The target is a DUF6922 domain-containing protein from the Parcubacteria group: MLNNETNKLPSSLRPLVWGLKWSELNISDDKEDIILGVINGGTVEDWKWLRTTYGEDTVRRVLENRLPNEIYPESKNLAKIFFSVNSFRNARRSAN

The starting design is a 75-residue helical minibinder: DSDWDEIILRILKALLRALERARDGDGGFALRAYYAIRFFRRTERLFDDVVDRMDSPEAEEVLREIRRLIREFER

Modelled complex:
């Protein structure tokens, strides 16, 4: 499989995924970790990069499969605006 | 473009609301306001550029109010 080159990743992402090896980061294989890191620590420009790179539907699906506590409190609200997220996984079964 | 501008304005309004709710003592918003301030600071230059380009009194007022509240929280 042809991998995307690491030079396609904006350098602004580096601090957002610092738990991963930057030189081994793959835009396709590490998509979920990249999306989570950018959502929690990124700027609106980084969020725009996510939308351009993966597509709104892909980002939305990844986020909707995450538990609410994996995403910072206000980032969840903003993701509903920016990526049309409807709910998080869980999210739960609406008990409460 | 105009879709981008509308998204940015909605983001700014959401940030402002989080700050207002925290100022008004809604305890569920204290942590959200903390992260809203951090998000705003990371993106502030973009917000300035977009709001300036929009030439919209509504967007300018939202930005001004966000800054006012941040100053109150950071005394």

The site is mostly helical. Target V44, W47, L78, I81 and F82 form a hydrophobic patch, flanked by G41, G42 and T43 on one side and by Y72, P73, E74 and N77 on the other. The binder meets it with its first two helices. Every complex here is modelled, and every binding outcome is a prediction drawn from those models. Each variant is compared with the reference, the best design so far.

Binder R10, in the first helix, rests against target I81. Is R10G expected to enhance affinity or reduce it? To reduce it, and the model finds no convincing placement for the binder. Glycine removes the side chain covering I81 and probably loosens the helix too.

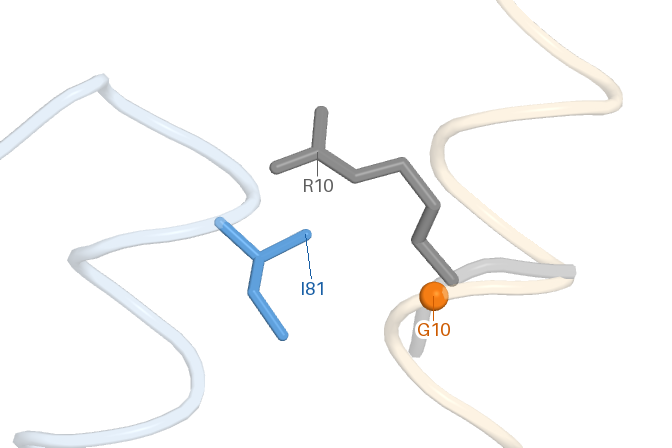
R10G beside target I81, with the old side chain gray, the new one orange and target residues blue. Here and below, any dashes link polar atoms that lie close in one sampled model; a bond that most other predictions lack is treated as absent in the text.

In the second helix, binder R32 lies against target P73 and N77 and forms a salt bridge with E74. Is the R32S variant a stronger binder than the reference, or a weaker one? A weaker one, by prediction, with no reliable pose. The lost contacts may matter, but so may serine's modest tendency to form helices.

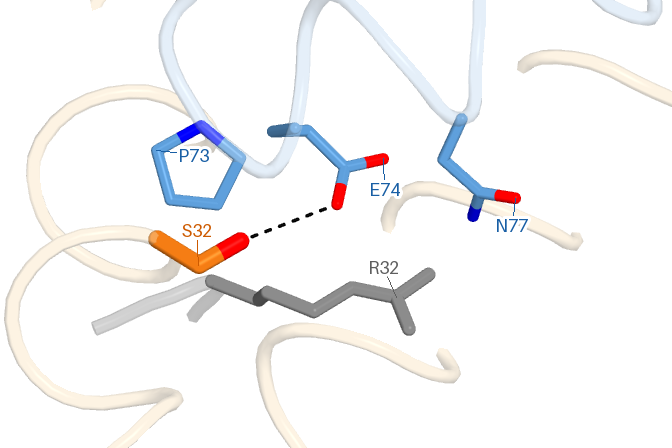
R32S with target P73, E74 and N77.

Binder A18, in the first helix, only grazes target E74. Does A18T weaken or strengthen the association? It is predicted to strengthen it. T18 packs against E74 and hydrogen-bonds to it, and binder A36 now reaches E74 too. A hydroxyl at this distance seems to suit the carboxylate. This variant becomes the reference.

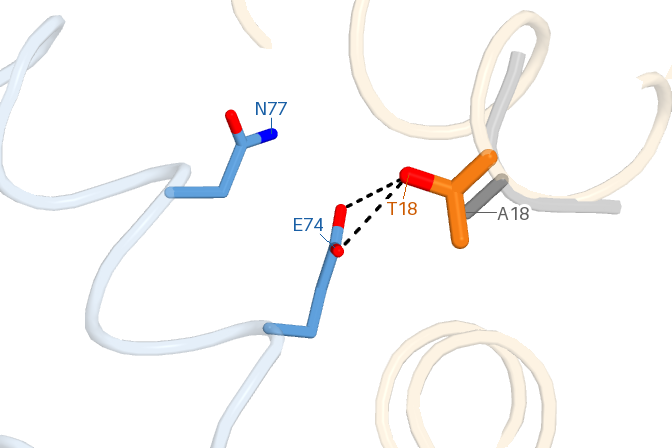
A18T with target E74 and N77.

Binder F39, in the second helix, nestles among target V44, W47 and L78. Which direction does predicted binding move with F39W? Sharply downward. Tryptophan touches the same residues, while binder R32 loses its packing on target P73. The larger ring may fit poorly and nudge the helix.

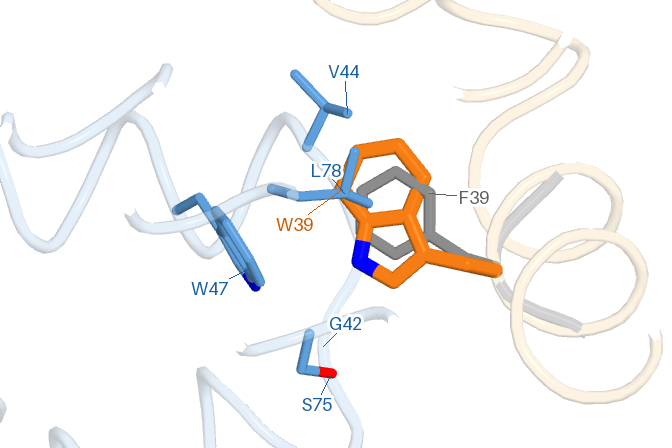
F39W with target V44, W47 and L78.

Along the first helix, binder I11 touches target L78 and I81, and binder L15 touches E74 and L78. Does binding get worse or better with I11M and L15I together? Most likely neither, says the prediction. M11 extends its reach to target V44, W47 and F82, while I15 keeps only L78. A gain and a loss may cancel, and neither mutation is kept.

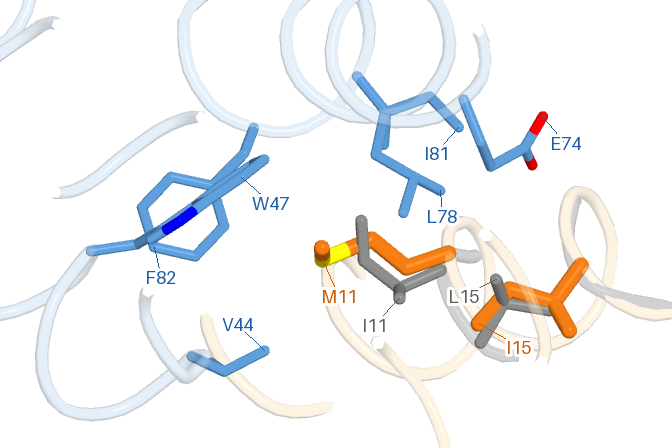
I11M and L15I with target V44, W47, E74, L78, I81 and F82.

Binder D55 sits in a loop, with no lasting target contact. Is D55G a gain-of-affinity mutation? No, computed affinity is about unchanged. Glycine makes no steady contact either, and the reference stays.

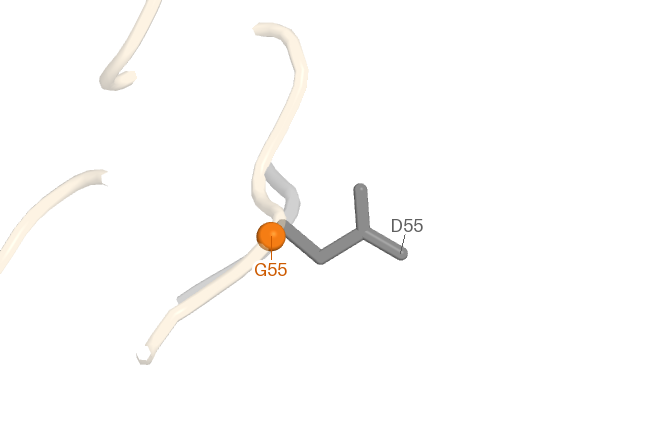
D55G, with no target residue near enough to draw.

Take binder R32, at target P73, E74 and N77, together with binder F39, at V44, W47 and L78. Is R32W with F39L expected to enhance affinity or reduce it? To reduce it greatly, leaving no dependable pose. Leucine may underfill the space phenylalanine occupies, and tryptophan may sit badly at a polar edge, but we cannot divide the blame.

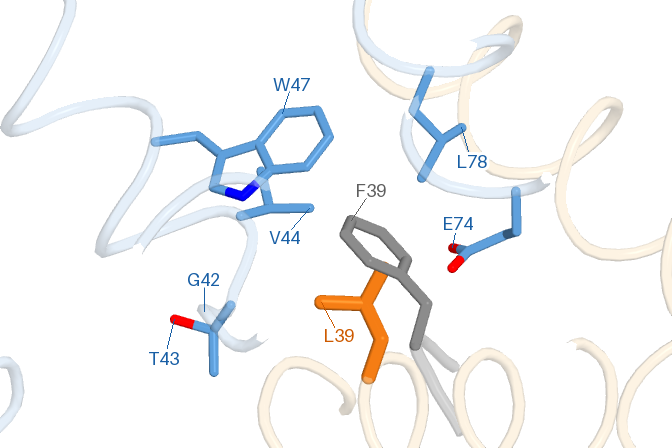
F39L with target V44, W47 and L78.

Now change only binder F39, the ring against target V44, W47 and L78. Which better describes the F39Q variant, stronger than the reference or weaker? Much weaker, in the prediction, and its placement is uncertain. A polar amide is probably a poor partner for this oily surface. With larger, smaller and polar replacements all faring badly, the spot appears to favor phenylalanine's size and character.

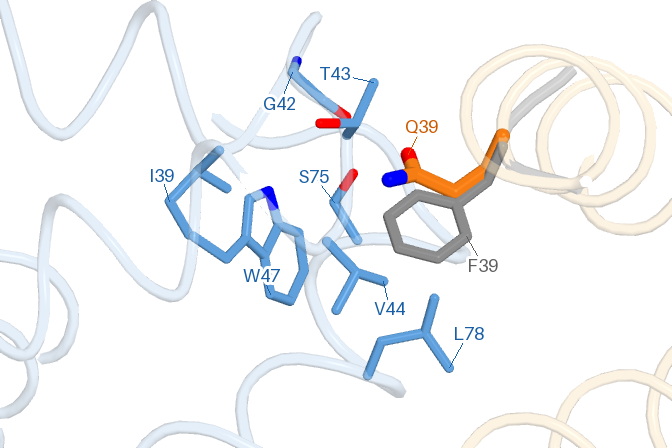
F39Q laid onto the earlier design's pose, with target V44, W47 and L78.

Binder A14, in the first helix, brushes target E74, N77, L78 and I81. Does A14D weaken or strengthen the association? It is predicted to weaken it severely. D14 packs against I81, with its negative charge near E74. Aspartate's short side chain may leave that charge little room to escape, and it is also a poor helix former.

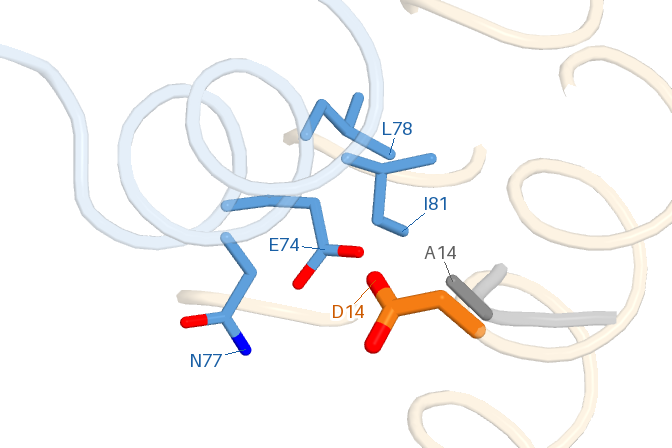
A14D with target E74, N77, L78 and I81.

Binder L15 touches target E74 and L78, L31 touches P73, R32 meets P73, E74 and N77, and Y35 lies on Y72 and P73. Which way does predicted binding move with L15V, L31V, R32A and Y35G combined? Far downward, with no trustworthy pose. Shrinking all these side chains probably strips away much of the packing around target P73, though no single mutation can be held responsible.

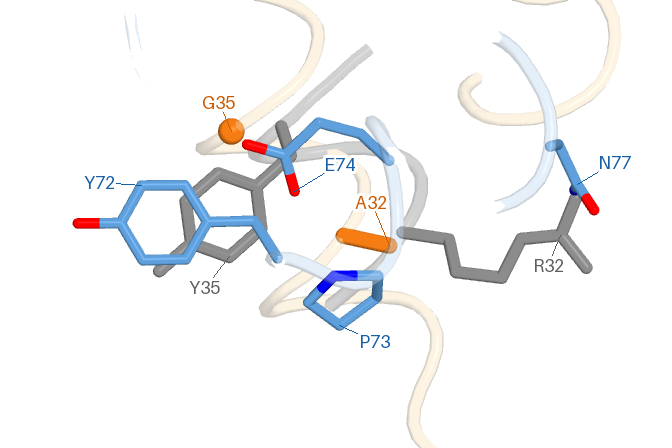
R32A and Y35G with target Y72, P73, E74 and N77.

Binder I11 still touches target L78 and I81, and binder R32 still packs on P73 and N77 and pairs with E74. Does binding get worse or better with I11M plus R32A? Better, the prediction says. M11 spreads across target V44, W47, L78, I81 and F82, while A32 only skims P73 and E74. So the salt bridge is dispensable here. Flexible methionine may fill the patch more fully, and alanine favors a helix more than serine does, but neither mutation is tested alone. Both enter the reference.

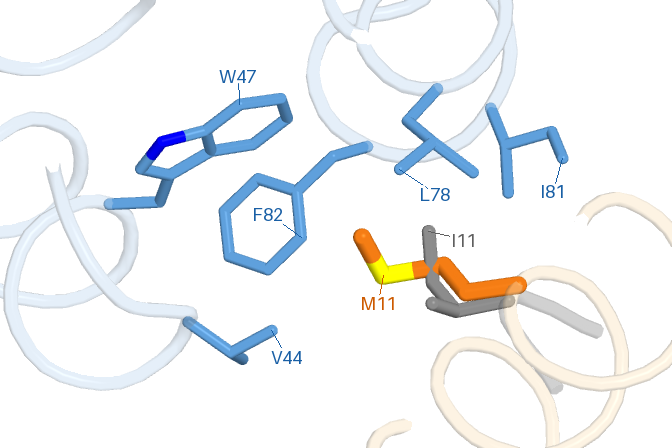
I11M with target V44, W47, L78, I81 and F82.

In the first helix, binder L15 lies against target E74 and L78, while binder R21 has no steady partner on the target. Is L15M with R21K a gain-of-affinity change? No, predicted affinity is much the same. M15 keeps leucine's contacts, K21 adds none, and binder M11 slips off target V44. These conservative swaps seem tolerated, but the reference stands.

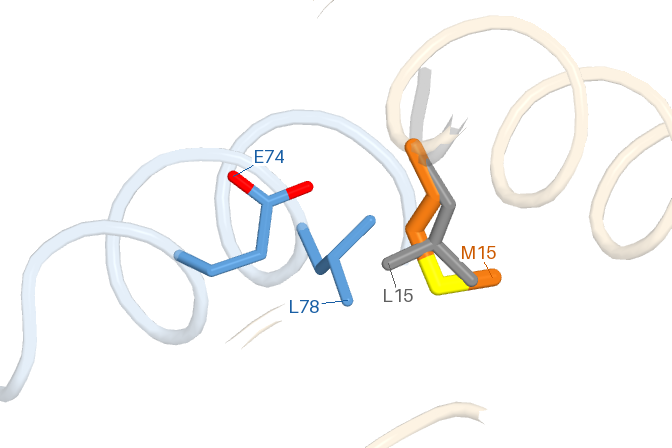
L15M with target E74 and L78.

In the second helix, binder L31 touches target P73, and binder R42 packs on G41 and hydrogen-bonds to the backbone of G41 and G42. Is L31F with R42P expected to enhance affinity or reduce it? To reduce it. The pose shifts: F31 meets target Y72 and E74, and P42 hardly reaches target T43. Binder W4 gains target R51, and binder Y35 gains E74 and a hydrogen bond to S75. But binder W4 and M11 lose V44, and T18 loses its hydrogen bond to E74. Proline cannot replace arginine's bonds and may distort the helix, although F31 could also contribute.

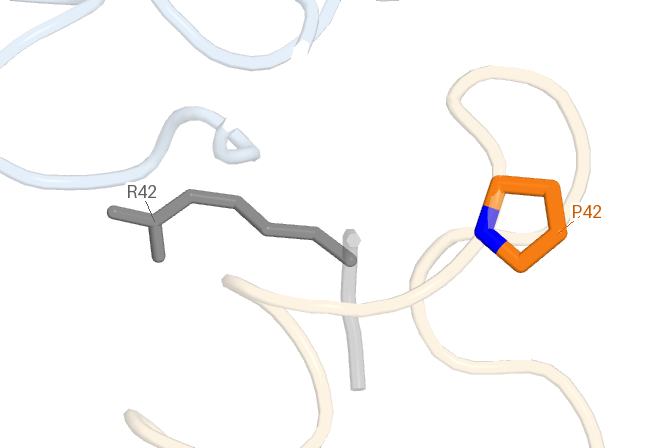
R42P, with the old binder laid onto the new pose and no target residue near enough to draw.

Binder W4 covers target V44, K48 and F82; A14 brushes E74, N77, L78 and I81; and L15 touches E74 and L78. Binder T43 packs on target V44 and hydrogen-bonds to its backbone. Is the variant with W4F, A14E, L15M and T43N stronger than the reference, or weaker? Stronger, by prediction. F4 retains tryptophan's partners, E14 packs along target N77, L78 and I81, and M15 keeps only L78. N43 preserves the V44 contacts and adds target T43. Binder I8 gains V44 as M11 loses it, and binder L46 loses target E45.

Notice that E14 sits near target E74, as D14 did. Its greater length may let it pack while easing the repulsion, or the accompanying mutations may compensate. None can claim the credit alone, and all four enter the reference.

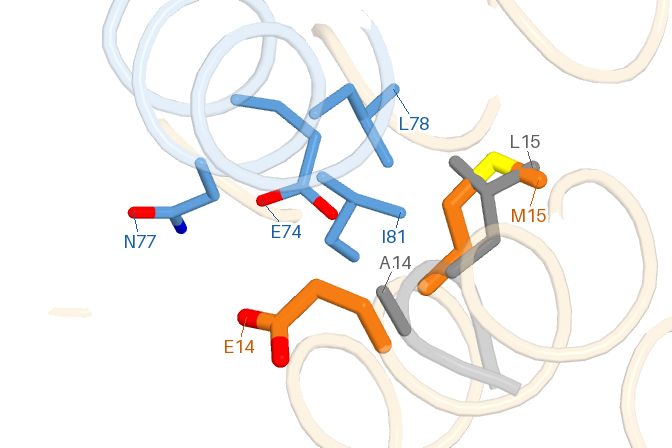
A14E and L15M with target E74, N77, L78 and I81.

Neither binder D55, in its loop, nor P57, in the third helix, holds a target contact. Does D55G with P57E weaken or strengthen the association? It is predicted to do neither. The new residues also stay clear of the target, and are not kept.

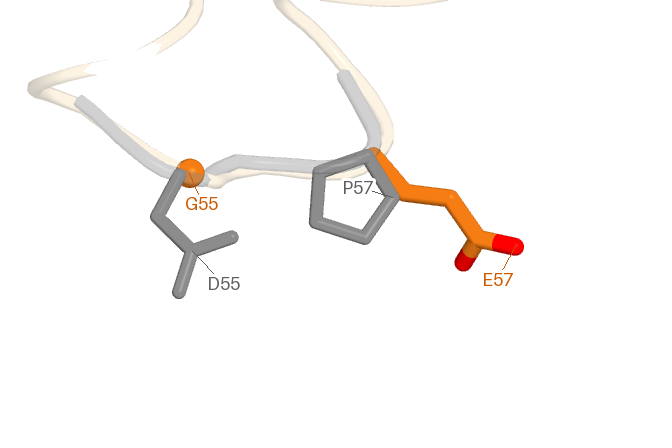
D55G and P57E, with no target residue near enough to draw.

Binder E14 lies along target N77, L78 and I81, close to the like charge of E74. Which direction does predicted binding move with E14S? It stays about flat. S14 gives up the packing but hydrogen-bonds to E74, and binder M15 also touches E74. The trade seems even, suggesting that glutamate is not essential. The reference keeps E14.

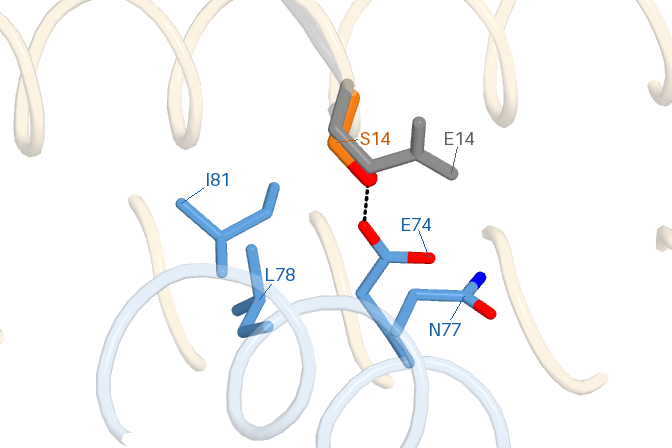
E14S with target E74, N77, L78 and I81.

Binder D52, in the second helix, makes no persistent target contact. Does binding get worse or better with D52E? Most likely neither, in the prediction. E52 keeps the charge and remains off the interface. Binder M15 picks up target E74 to no evident benefit, and the reference is unchanged.

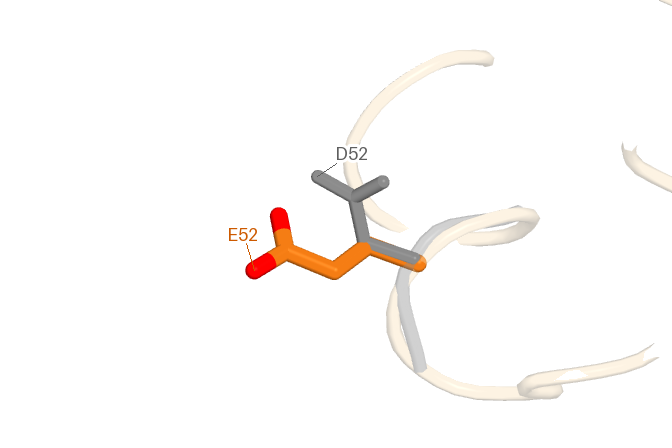
D52E, with no target residue near enough to draw.

The best design carries W4F, I11M, A14E, L15M, A18T, R32A and T43N. It is predicted to bind far better than the start, with a confidently modelled interface: DSDFDEIILRMLKEMLRTLERARDGDGGFALAAYYAIRFFRRNERLFDDVVDRMDSPEAEEVLREIRRLIREFER

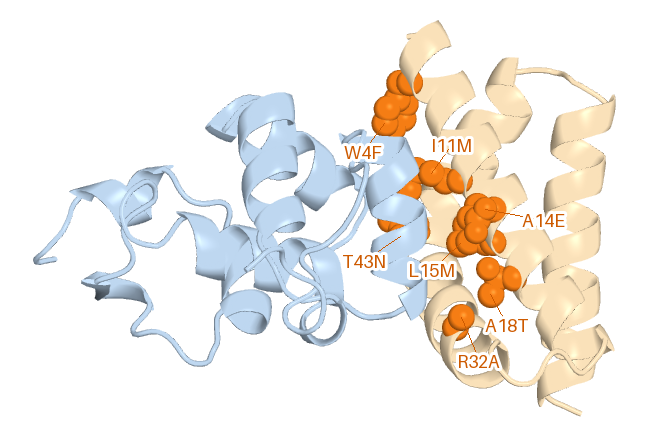
The final complex, with the target pale blue, the binder pale orange and side chains that differ from the start as orange spheres.

What, then, does this target want? The predictions favor hydrophobic side chains over its V44, W47, L78, I81 and F82: phenylalanine at binder position 39, supported by F4, I7, I8, M11, M15 and L46, with R10 covering target I81. At one edge they favor a hydroxyl at binder position 18 for target E74, and the best design keeps L31 and Y35 against target P73. At the other, it uses polar R42 and N43 to bond to the target backbone at G41, G42 and V44. Binder position 32 can be alanine, at least alongside M11, and position 14 accepts glutamate or serine.

The predictions argue against replacing binder F39, putting aspartate at 14 or serine at 32, introducing glycine or proline at helical contact positions, and trimming several contacting side chains at once. The mutations tried away from the interface offer no clear predicted gain.